Researcher: One lysine stands out in this site: a positive charge set among mostly greasy helices. What are we trying to bind, and with what?

Modeller: The target is the RNase III domain of Ribonuclease 3 from Wolbachia, an enzyme family that cuts double-stranded RNA. The binder is a nanobody. Everything here, structures and binding effects alike, is computed, and nothing has been measured. Numbers simply count along each chain as shown.

Target sequence: NDAISKIIDYKFTNYAILEEALTHPSVNKRNSKNQIVSYERLEFLGDSVLNMVVSATLFKLFPEEKEGALAKRKTDLVCGNTIANVAKEIKLGSFIIMNNSERCNGGRCNLKNLENSLEALIGAIYIDGG

Starting nanobody sequence: QVQLVESGGGVVQAGGSLRLSCAASGSISWGDYLAWYRQAPGNVRRLVAAIIVVLRTENYEDSVRGRFTISRDNAENTVSLQMNSLKPEDTAIYYCNVLTLKVRSFRLSDSWGQGTQVTVSS

Computed backbone of the complex, before any changes:
Amino acid sequence: NDAISKIIDYKFTNYAILEEALTHPSVNKRNSKNQIVSYERLEFLGDSVLNMVVSATLFKLFPEEKEGALAKRKTDLVCGNTIANVAKEIKLGSFIIMNNSERCNGGRCNLKNLENSLEALIGAIYIDGG
Amino acid sequence: QVQLVESGGGVVQAGGSLRLSCAASGSISWGDYLAWYRQAPGNVRRLVAAIIVVLRTENYEDSVRGRFTISRDNAENTVSLQMNSLKPEDTAIYYCNVLTLKVRSFRLSDSWGQGTQVTVSS
């Protein structure tokens, strides 16, 4: 919807993929073809997309640095804590769909959930055409 | 394509401050890298400051770290550079740059403004 589009600077055309990226595994949802409709597979894809974006950016920003220095910068930028903090800053937790048990156990503030959902969102943007 | 217009340049005494602004005609999106570059007479363009949008991470050239701050305003679709404690060596034409990574095609696409002059007198 409009709120999530402004937070991530992207407007989805396929809302099903957006919903999938925001759905925590605790919902345990599958579609009629027995396919998982929570964010795990999108998280897998999104990790690769994020690494490529950051690598391309670092390549341009630091043309004098050797690959070892670039790799260190990338590791610092894409570590789980960095990703989780970005997700927290944009308040992504309020958009994550989860079951009552996960929510009552603090799931919307859980750093791992925040990290995973942001990575899944990046994967979803890639699939949607962004 | 994103079209960029810089403003805010001018003449200032050493130690002073200026705020540069860059208005974008198109949307700035998750795959974009936003930057300010500068070019002194007879030299190549050099990076001053950048934002990696998806990570909300700021990077600065060593000589401006602590003095300059890059920022973005999604509502106004602008990128700004706050320049404090200006020195004569900061004198240059400052350019706004948006690098769009078209991830599905693995293509990098640049957009540049026309530049705004900053002159720091001693």
């Amino acid at each position: 919807n409009d709120a999530i589009s402004k937070i991530i600077d992207y407007k989805f055309t396929n809302y099903a993929i957006l919903e999938e990226a925001l759905t925590h595994p605790s919902v345990n949802k599958r579609n009629s073809k027995n396919q998982i409709v929570s964010y795990e597979r999108l998280e897998f894809l999104g990790d690769s997309v994020l690494n490529m974006v950051v690598s391309a950016t670092l390549f341009k920003l630091f043309p004098e640095e050797k690959e070892g220095a670039l790799a260190k910068r990338k590791t610092d930028l894409v570590c789980g804590n960095t990703i989780a903090n970005v997700a927290k800053e944009i308040k992504l937790g309020s958009f994550i769909i989860m079951n009552n048990s996960e929510r009552c156990n603090g799931g919307r503030c859980n750093l791992k959930n925040l990290e995973n959902s942001l990575e899944a969102l990046i994967g979803a943007i890639y699939i949607d055409g962004g | 394509q994103v079209q960029l217009v810089e403003s805010g340049g001018g003449v200032v005494q050493a130690g002073g401050s200026l705020r540069l602004s860059c208005a974008a005609s198109g949307s700035i999106s998750w795959g974009d890298y936003l930057a300010w570059y500068r070019q002194a007479p007879g030299n190549v363009r050099r990076l001053v400051a950048a934002i990696i949008v998806v990570l909300r991470t700021e990077n600065y050239e060593d000589s401006v770290r602590g003095r300059f701050t890059i920022s973005r305003d999604n509502a106004e679709n602008t990128v700004s550079l706050q320049m404090n404690s200006l020195k004569p060596e900061d004198t240059a034409i400052y350019y706004c740059n948006v690098l769009t990574l078209k991830v599905r095609s693995f293509r990098l696409s640049d957009s540049w403004g026309q530049g705004t002059q900053v002159t720091v007198s001693s």

Researcher: So where does that lysine sit in the starting model?

Modeller: It is target Lys60, and binder Asp110 forms a salt bridge with it. Around it, CDR2 and CDR3 lie against target residues such as Leu50, Met52, Val53 and Leu77, while binder Arg104 hydrogen-bonds to the backbone of target Tyr126 and Ile127. This starting design is the first baseline.

Researcher: Take three mutations together: asparagine in place of Leu55 in CDR2, and lysine in place of Leu99 and isoleucine in place of Arg104, both in CDR3. What happens?

Modeller: Predicted affinity decreases, so the baseline stays. In it, Leu55 packs against target Leu50, Val54 and Leu77, Leu99 lies on Lys60, and Arg104 holds the Tyr126 and Ile127 backbone. The model finds no reliable placement for the new design, so its contacts can't explain the drop or say which mutation matters.

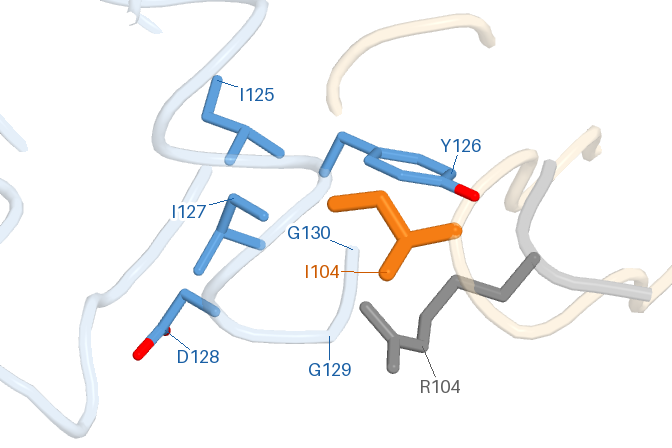
Isoleucine in place of binder Arg104, laid onto the earlier design's pose, near target Ile125 to Gly130; old side chain gray, new one orange, target residues blue. Only one of the repeated predictions is pictured each time, with dashes for its possible hydrogen bonds; the description keeps to bonds found in a majority of the models.

Researcher: What about phenylalanine in place of Leu99, alone?

Modeller: This design is more likely to bind, by the model, and becomes the baseline. Leu99 touches only target Lys60; Phe99 keeps that contact and adds Ala56. The larger aromatic side chain probably covers more of this patch. Trp30 loses its contact with target Tyr10 along the way.

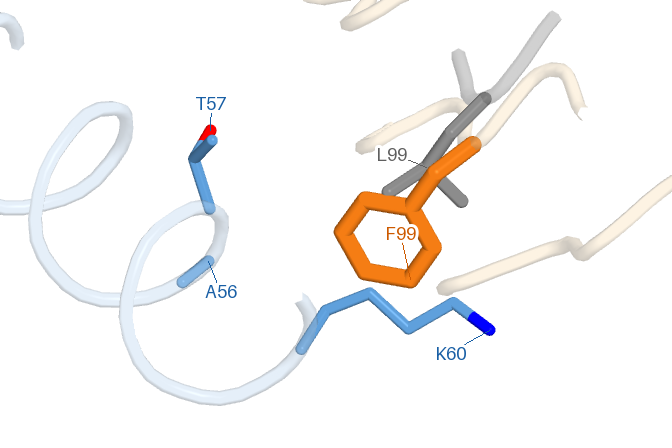
Phenylalanine in place of binder Leu99, with target Ala56, Thr57 and Lys60.

Researcher: Next, tryptophan in place of Tyr33 in CDR1, with histidine in place of Arg104 and arginine in place of Phe106 in CDR3?

Modeller: The trio is predicted to impair binding, and the baseline holds. Trp33 still meets target Thr57 and Leu61 but loses Lys60. His104 keeps the hydrogen bond to the Tyr126 backbone and the packing on Tyr126 and Gly129. Phe106 rests on target Met52, whereas Arg106 finds no lasting partner, perhaps because a charged side chain suits that greasy spot poorly. The three changes can't be separated.

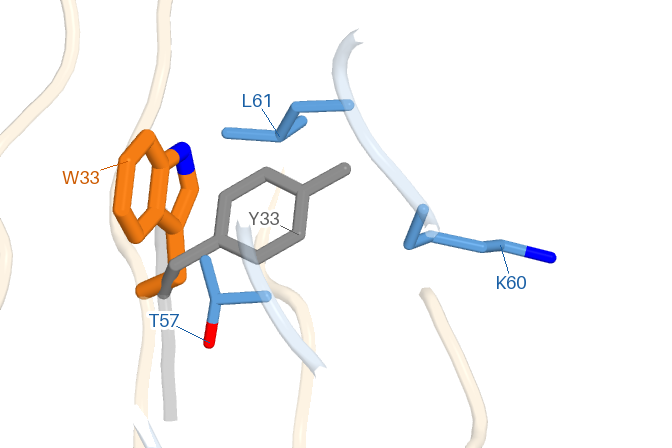
Tryptophan in place of binder Tyr33, with target Thr57, Lys60 and Leu61.

Researcher: And phenylalanine in place of Trp30, in CDR1?

Modeller: Predicted affinity is about level with the baseline, which we keep. Both side chains pack on target Val49 and Val53; the tryptophan also reaches Ile125 and Gly130, the phenylalanine Ile122. One aromatic ring seems able to stand in for the other here, although Arg56 loses a hydrogen bond to the backbone of target Ile7.

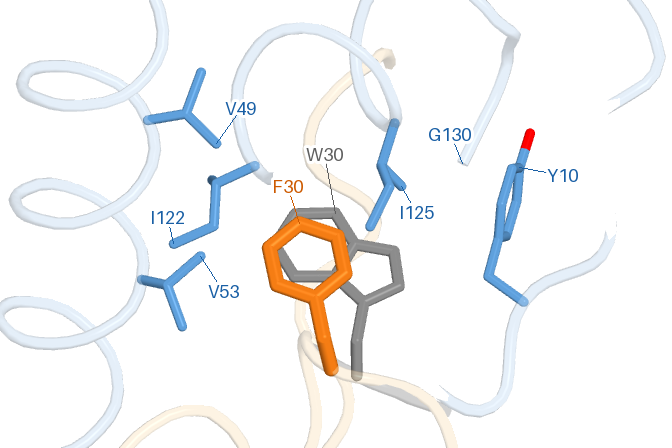
Phenylalanine in place of binder Trp30, with target Tyr10, Val49, Val53, Ile122, Ile125 and Gly130.

Researcher: Now threonine in place of Ile52 and serine in place of Leu55, both in CDR2, plus glutamine in place of Arg104?

Modeller: Predicted affinity is far lower, and the baseline is unchanged. Before the change, Ile52 packs on target Thr57, Leu55 on Leu50, Val54 and Leu77, and Arg104 binds the Tyr126 backbone. The model can't place this design with confidence. Shrinking two greasy side chains may cost packing, but the contacts don't confirm it.

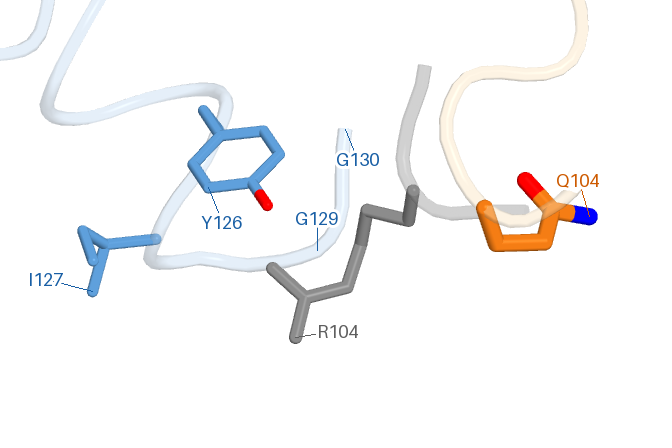
Glutamine in place of binder Arg104, laid onto the earlier design's pose, with target Tyr126, Ile127, Gly129 and Gly130.

Researcher: What does asparagine in place of Asp32 do, in CDR1?

Modeller: It is predicted to improve binding, and it is carried forward. Asp32 has no steady partner on the target. Asn32 hydrogen-bonds to the backbone of target Val53 and to Thr57, likely because an uncharged polar side chain is better suited to this spot. Trp30 gives up contacts with Val49, Val53 and Ile125, yet the balance is still favorable in the model.

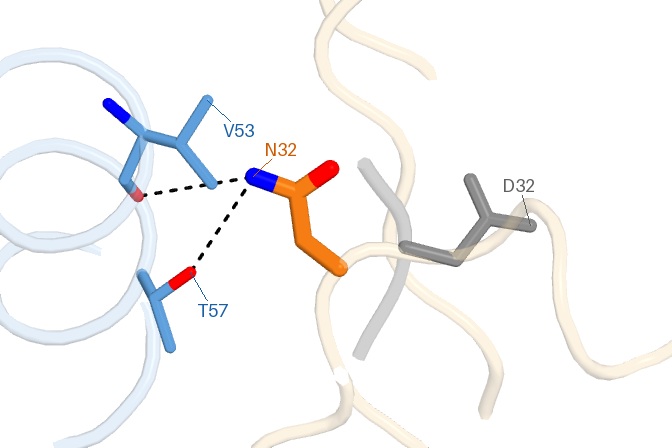
Asparagine in place of binder Asp32, with target Val53 and Thr57.

Researcher: Then isoleucine in place of Val54, in CDR2?

Modeller: No real change in predicted affinity, so the baseline stays. Val54 packs on target Leu50, and Ile54 adds Ile122. The extra bulk is tolerated by this greasy surface, but the added contact brings no clear gain by itself.

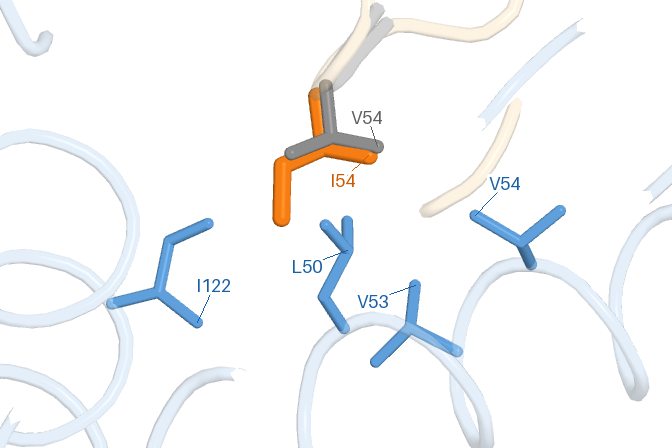
Isoleucine in place of binder Val54, with target Leu50, Val53, Val54 and Ile122.

Researcher: Three more together: threonine in place of Ile28 in CDR1, tryptophan in place of Val103 and tyrosine in place of Ser109 in CDR3?

Modeller: This design is less likely to bind, by the model, and is set aside. Val103 touches target Met52 and Tyr126; Trp103 leaves Met52 but spreads over Val49, Val53, Ile122, Ile125, Tyr126 and Gly130. Meanwhile Asn32 loses its hydrogen bonds to Val53 and Thr57, which may outweigh that packing. Thr28 makes only a marginal contact with Asp9, and Tyr109 makes none that lasts. Which mutation is to blame stays open.

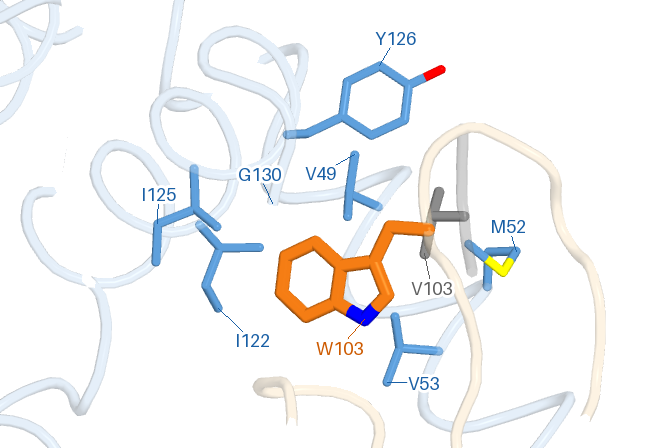
Tryptophan in place of binder Val103, alongside Thr28 and Tyr109 mutations, with target Val49, Met52, Val53, Ile122, Ile125, Tyr126 and Gly130.

Researcher: What if tyrosine goes in place of Arg56, in CDR2?

Modeller: Predicted affinity decreases, and the baseline keeps its arginine. Arg56 forms a salt bridge with target Glu89 and packs on Ile90. Tyr56 still packs on Ile90, adds Val86 and hydrogen-bonds to the Ile7 backbone, but it has no positive charge to pair with Glu89. That loss is the likeliest reason.

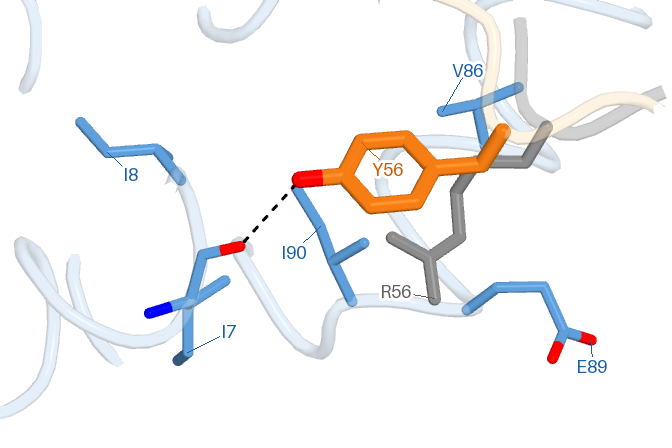
Tyrosine in place of binder Arg56, with target Ile7, Ile8, Val86, Glu89 and Ile90.

Researcher: Back to CDR1: isoleucine in place of Asn32?

Modeller: Predicted affinity falls sharply, so the baseline stands. Both hydrogen bonds, to the Val53 backbone and to Thr57, disappear, leaving only packing on Val53. A purely greasy side chain apparently can't repay the lost polar contacts.

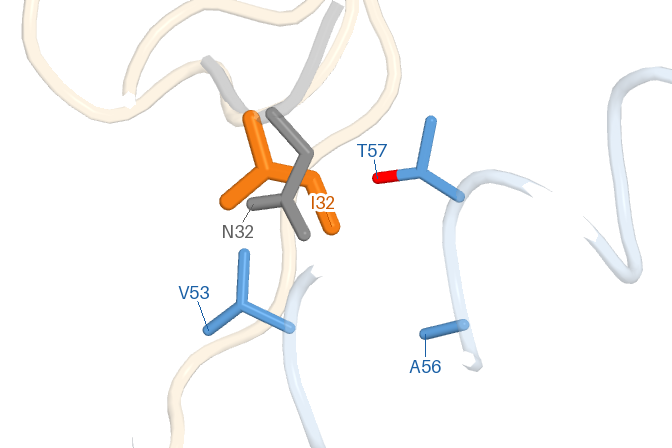
Isoleucine in place of binder Asn32, with target Val53, Ala56 and Thr57.

Researcher: Consider serine in place of Gly31 in CDR1, proline in place of Glu58 in CDR2, and tryptophan in place of Val103 in CDR3?

Modeller: The combination is predicted to improve binding, and all three mutations enter the baseline. Ser31 and Pro58 touch nothing steadily. Trp103 trades Met52 for Val49, Val53, Ile122, Ile125 and Gly130 while keeping Tyr126; its large aromatic surface plausibly helps, but no single-mutation test confirms that. Nearby, Ser27 now hydrogen-bonds to Asp9, and Trp30 to the Ile8 backbone.

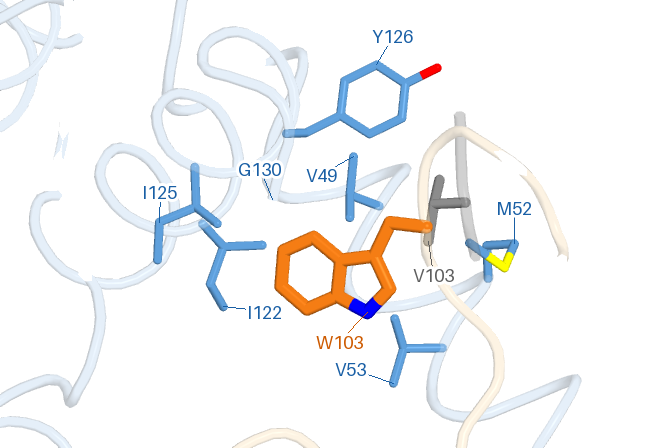
Tryptophan in place of binder Val103, alongside Ser31 and Pro58 mutations, with target Val49, Met52, Val53, Ile122, Ile125, Tyr126 and Gly130.

Researcher: And histidine in place of Trp30, methionine in place of Arg56, and tyrosine in place of Asn59?

Modeller: Much less likely to bind, by the model; the baseline remains. Trp30 loses its hold on Ile8 and Ile125, with His30 only grazing Asp9 and Tyr10. Met56 packs on Ile90 but can't make the salt bridge with Glu89. Tyr59 stays on Phe62 but drops the hydrogen bond to Arg73. Losing several polar contacts at once probably hurts, though the shares are unknown.

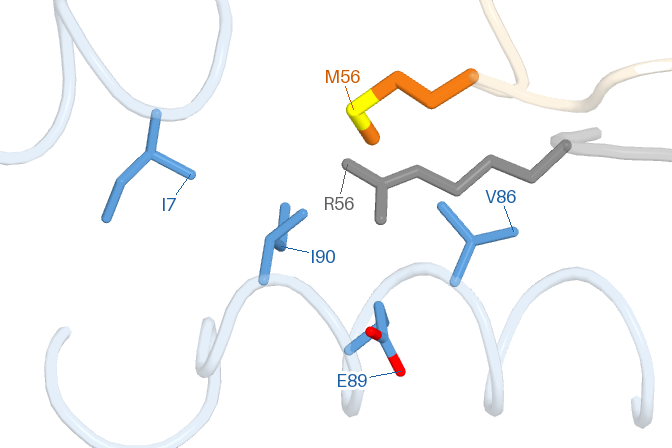
Methionine in place of binder Arg56, with target Ile7, Val86, Glu89 and Ile90.

Researcher: How about threonine in place of Ser29 in CDR1, with isoleucine in place of Phe99 and tyrosine in place of Arg104 in CDR3?

Modeller: A large drop in predicted affinity, and none of the three is kept. In the baseline, Ser29 hydrogen-bonds to Asp9, Phe99 packs on Lys60, and Arg104 binds the backbone of Tyr126 and Ile127. The new design has no dependable modelled position, so the cause can't be read from contacts.

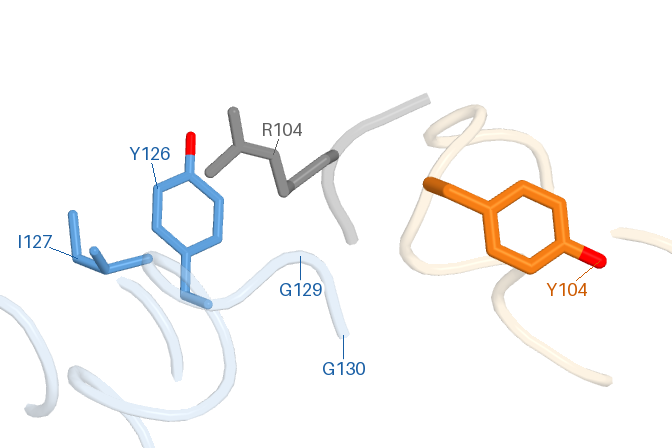
Tyrosine in place of binder Arg104, laid onto the earlier design's pose, with target Tyr126, Ile127, Gly129 and Gly130.

Researcher: Valine in place of Ser29, serine in place of Leu55, and leucine in place of Thr57 in CDR2?

Modeller: This too is predicted to impair binding severely, and the baseline is untouched. There, Ser29 bonds to Asp9, Leu55 packs on Val54, Leu77 and Thr82, and Thr57 sits on Leu77. Again the model gives no trustworthy placement, so blame can't be assigned.

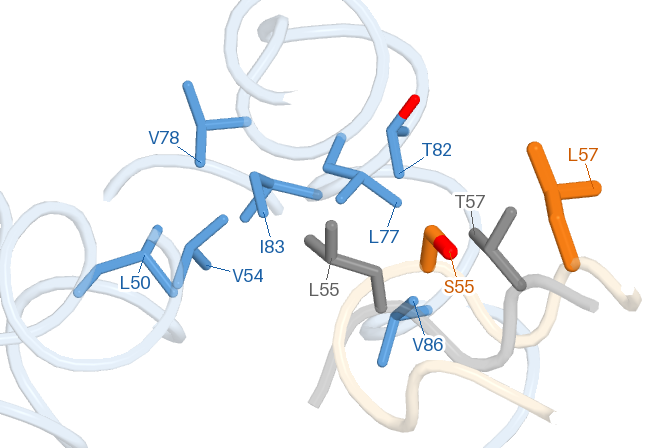
Serine in place of binder Leu55 and leucine in place of binder Thr57, with target Leu50, Val54, Leu77, Val78, Thr82, Ile83 and Val86.

Researcher: Now threonine in place of Ile28 and valine in place of Leu34, both in CDR1, with isoleucine in place of Val54?

Modeller: Predicted affinity increases, and the trio joins the baseline. Neither Thr28 nor Val34 steadily touches the target. Ile54 keeps Leu50 and adds Val53 and Ile122, a good match of greasy surfaces. Still, that mutation alone is neutral in the earlier baseline, so the gain belongs to the set.

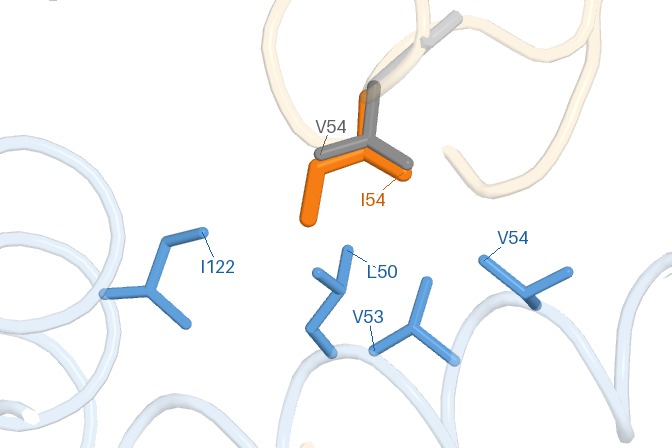
Isoleucine in place of binder Val54, alongside Thr28 and Val34 mutations, with target Leu50, Val53, Val54 and Ile122.

Researcher: Does phenylalanine in place of Tyr33 matter?

Modeller: Hardly: predicted affinity is roughly unchanged, and the baseline keeps tyrosine. Phe33 retains the packing on Thr57, Lys60 and Leu61 and loses only the hydrogen bond to Lys60. The aromatic ring seems to matter more than the hydroxyl.

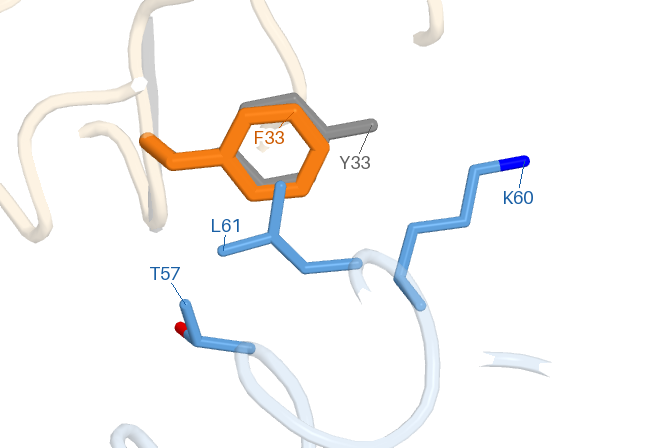
Phenylalanine in place of binder Tyr33, with target Thr57, Lys60 and Leu61.

Researcher: And threonine in place of Tyr33?

Modeller: Predicted affinity is far lower, so tyrosine stays. Thr33 packs on Thr57 and Leu61 and gains a hydrogen bond to Thr57, but Lys60 is abandoned. The small side chain probably can't replace the ring's surface. The bonds from Ser27 and Ser29 to Asp9 vanish as well.

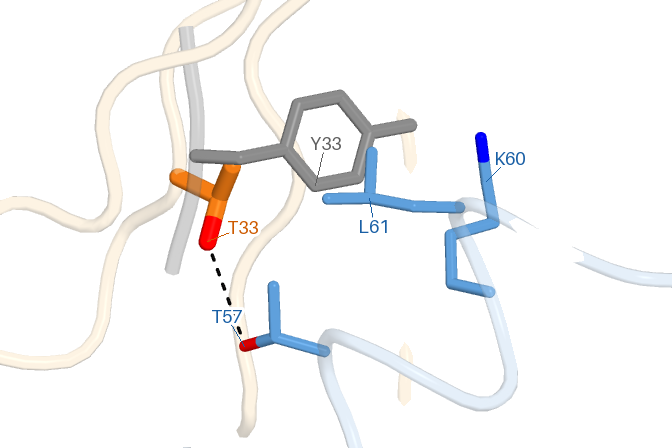
Threonine in place of binder Tyr33, with target Thr57, Lys60 and Leu61.

Researcher: What about valine in place of Asn32?

Modeller: Binding is predicted to be heavily impaired, and the baseline keeps asparagine. Val32 packs on Val53 but makes neither hydrogen bond, the same loss as with isoleucine, so missing polarity is the likely reason. Contacts from Ser27 and Ser29 to Asp9 go too, although Arg72 picks up a salt bridge there.

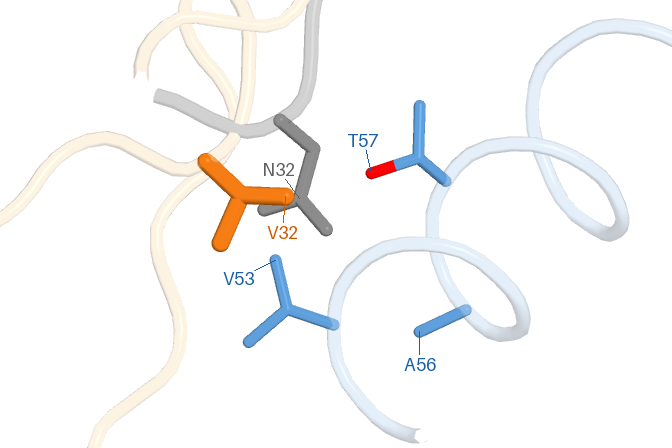
Valine in place of binder Asn32, with target Val53, Ala56 and Thr57.

Researcher: Which design is best overall, then?

Modeller: The baseline with Thr28, Ser31, Asn32, Val34, Ile54, Pro58, Phe99 and Trp103. Its predicted affinity is far higher than that of the starting design.

Best design sequence: QVQLVESGGGVVQAGGSLRLSCAASGSTSWSNYVAWYRQAPGNVRRLVAAIIVILRTPNYEDSVRGRFTISRDNAENTVSLQMNSLKPEDTAIYYCNVFTLKWRSFRLSDSWGQGTQVTVSS

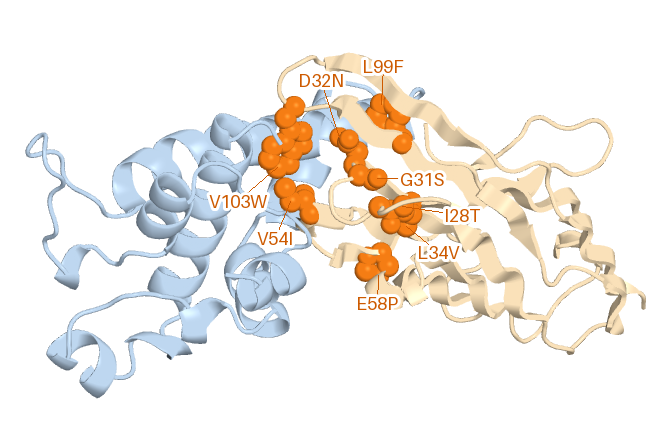
The whole final complex, target pale blue and binder pale orange, with side chains that differ from the start as orange spheres.

Researcher: What does this target want from a binder?

Modeller: The predictions favor a greasy core with polar contacts placed around it. Position 32 has the clearest demand: asparagine, bonding to Val53 and Thr57, is favored over aspartate, isoleucine and valine, each compared singly. Position 33 wants an aromatic ring over Thr57, Lys60 and Leu61; phenylalanine serves about as well as tyrosine, threonine does not. Position 56 wants arginine to pair with Glu89. At 99, phenylalanine beats leucine against Lys60.

Researcher: And where is the evidence softer?

Modeller: Position 30 accepts tryptophan or phenylalanine; histidine appears only in a failing group. Tryptophan at 103 and isoleucine at 54 suit the surface around Val53 and Ile122, but tryptophan has mixed results in groups, and isoleucine is neutral alone. Keeping Leu55 against Val54 and Leu77, and Arg104 at the Tyr126 backbone, looks prudent: every replacement lowers predicted affinity, though always alongside other mutations. Asp110, never varied, keeps its salt bridge with Lys60.

Researcher: What should a designer avoid?

Modeller: By these predictions, avoid greasy side chains at 32, a small one at 33, and loss of the positive charge at 56. Be wary, too, of judging by contact alone: a mutation can add packing and still leave predicted affinity flat.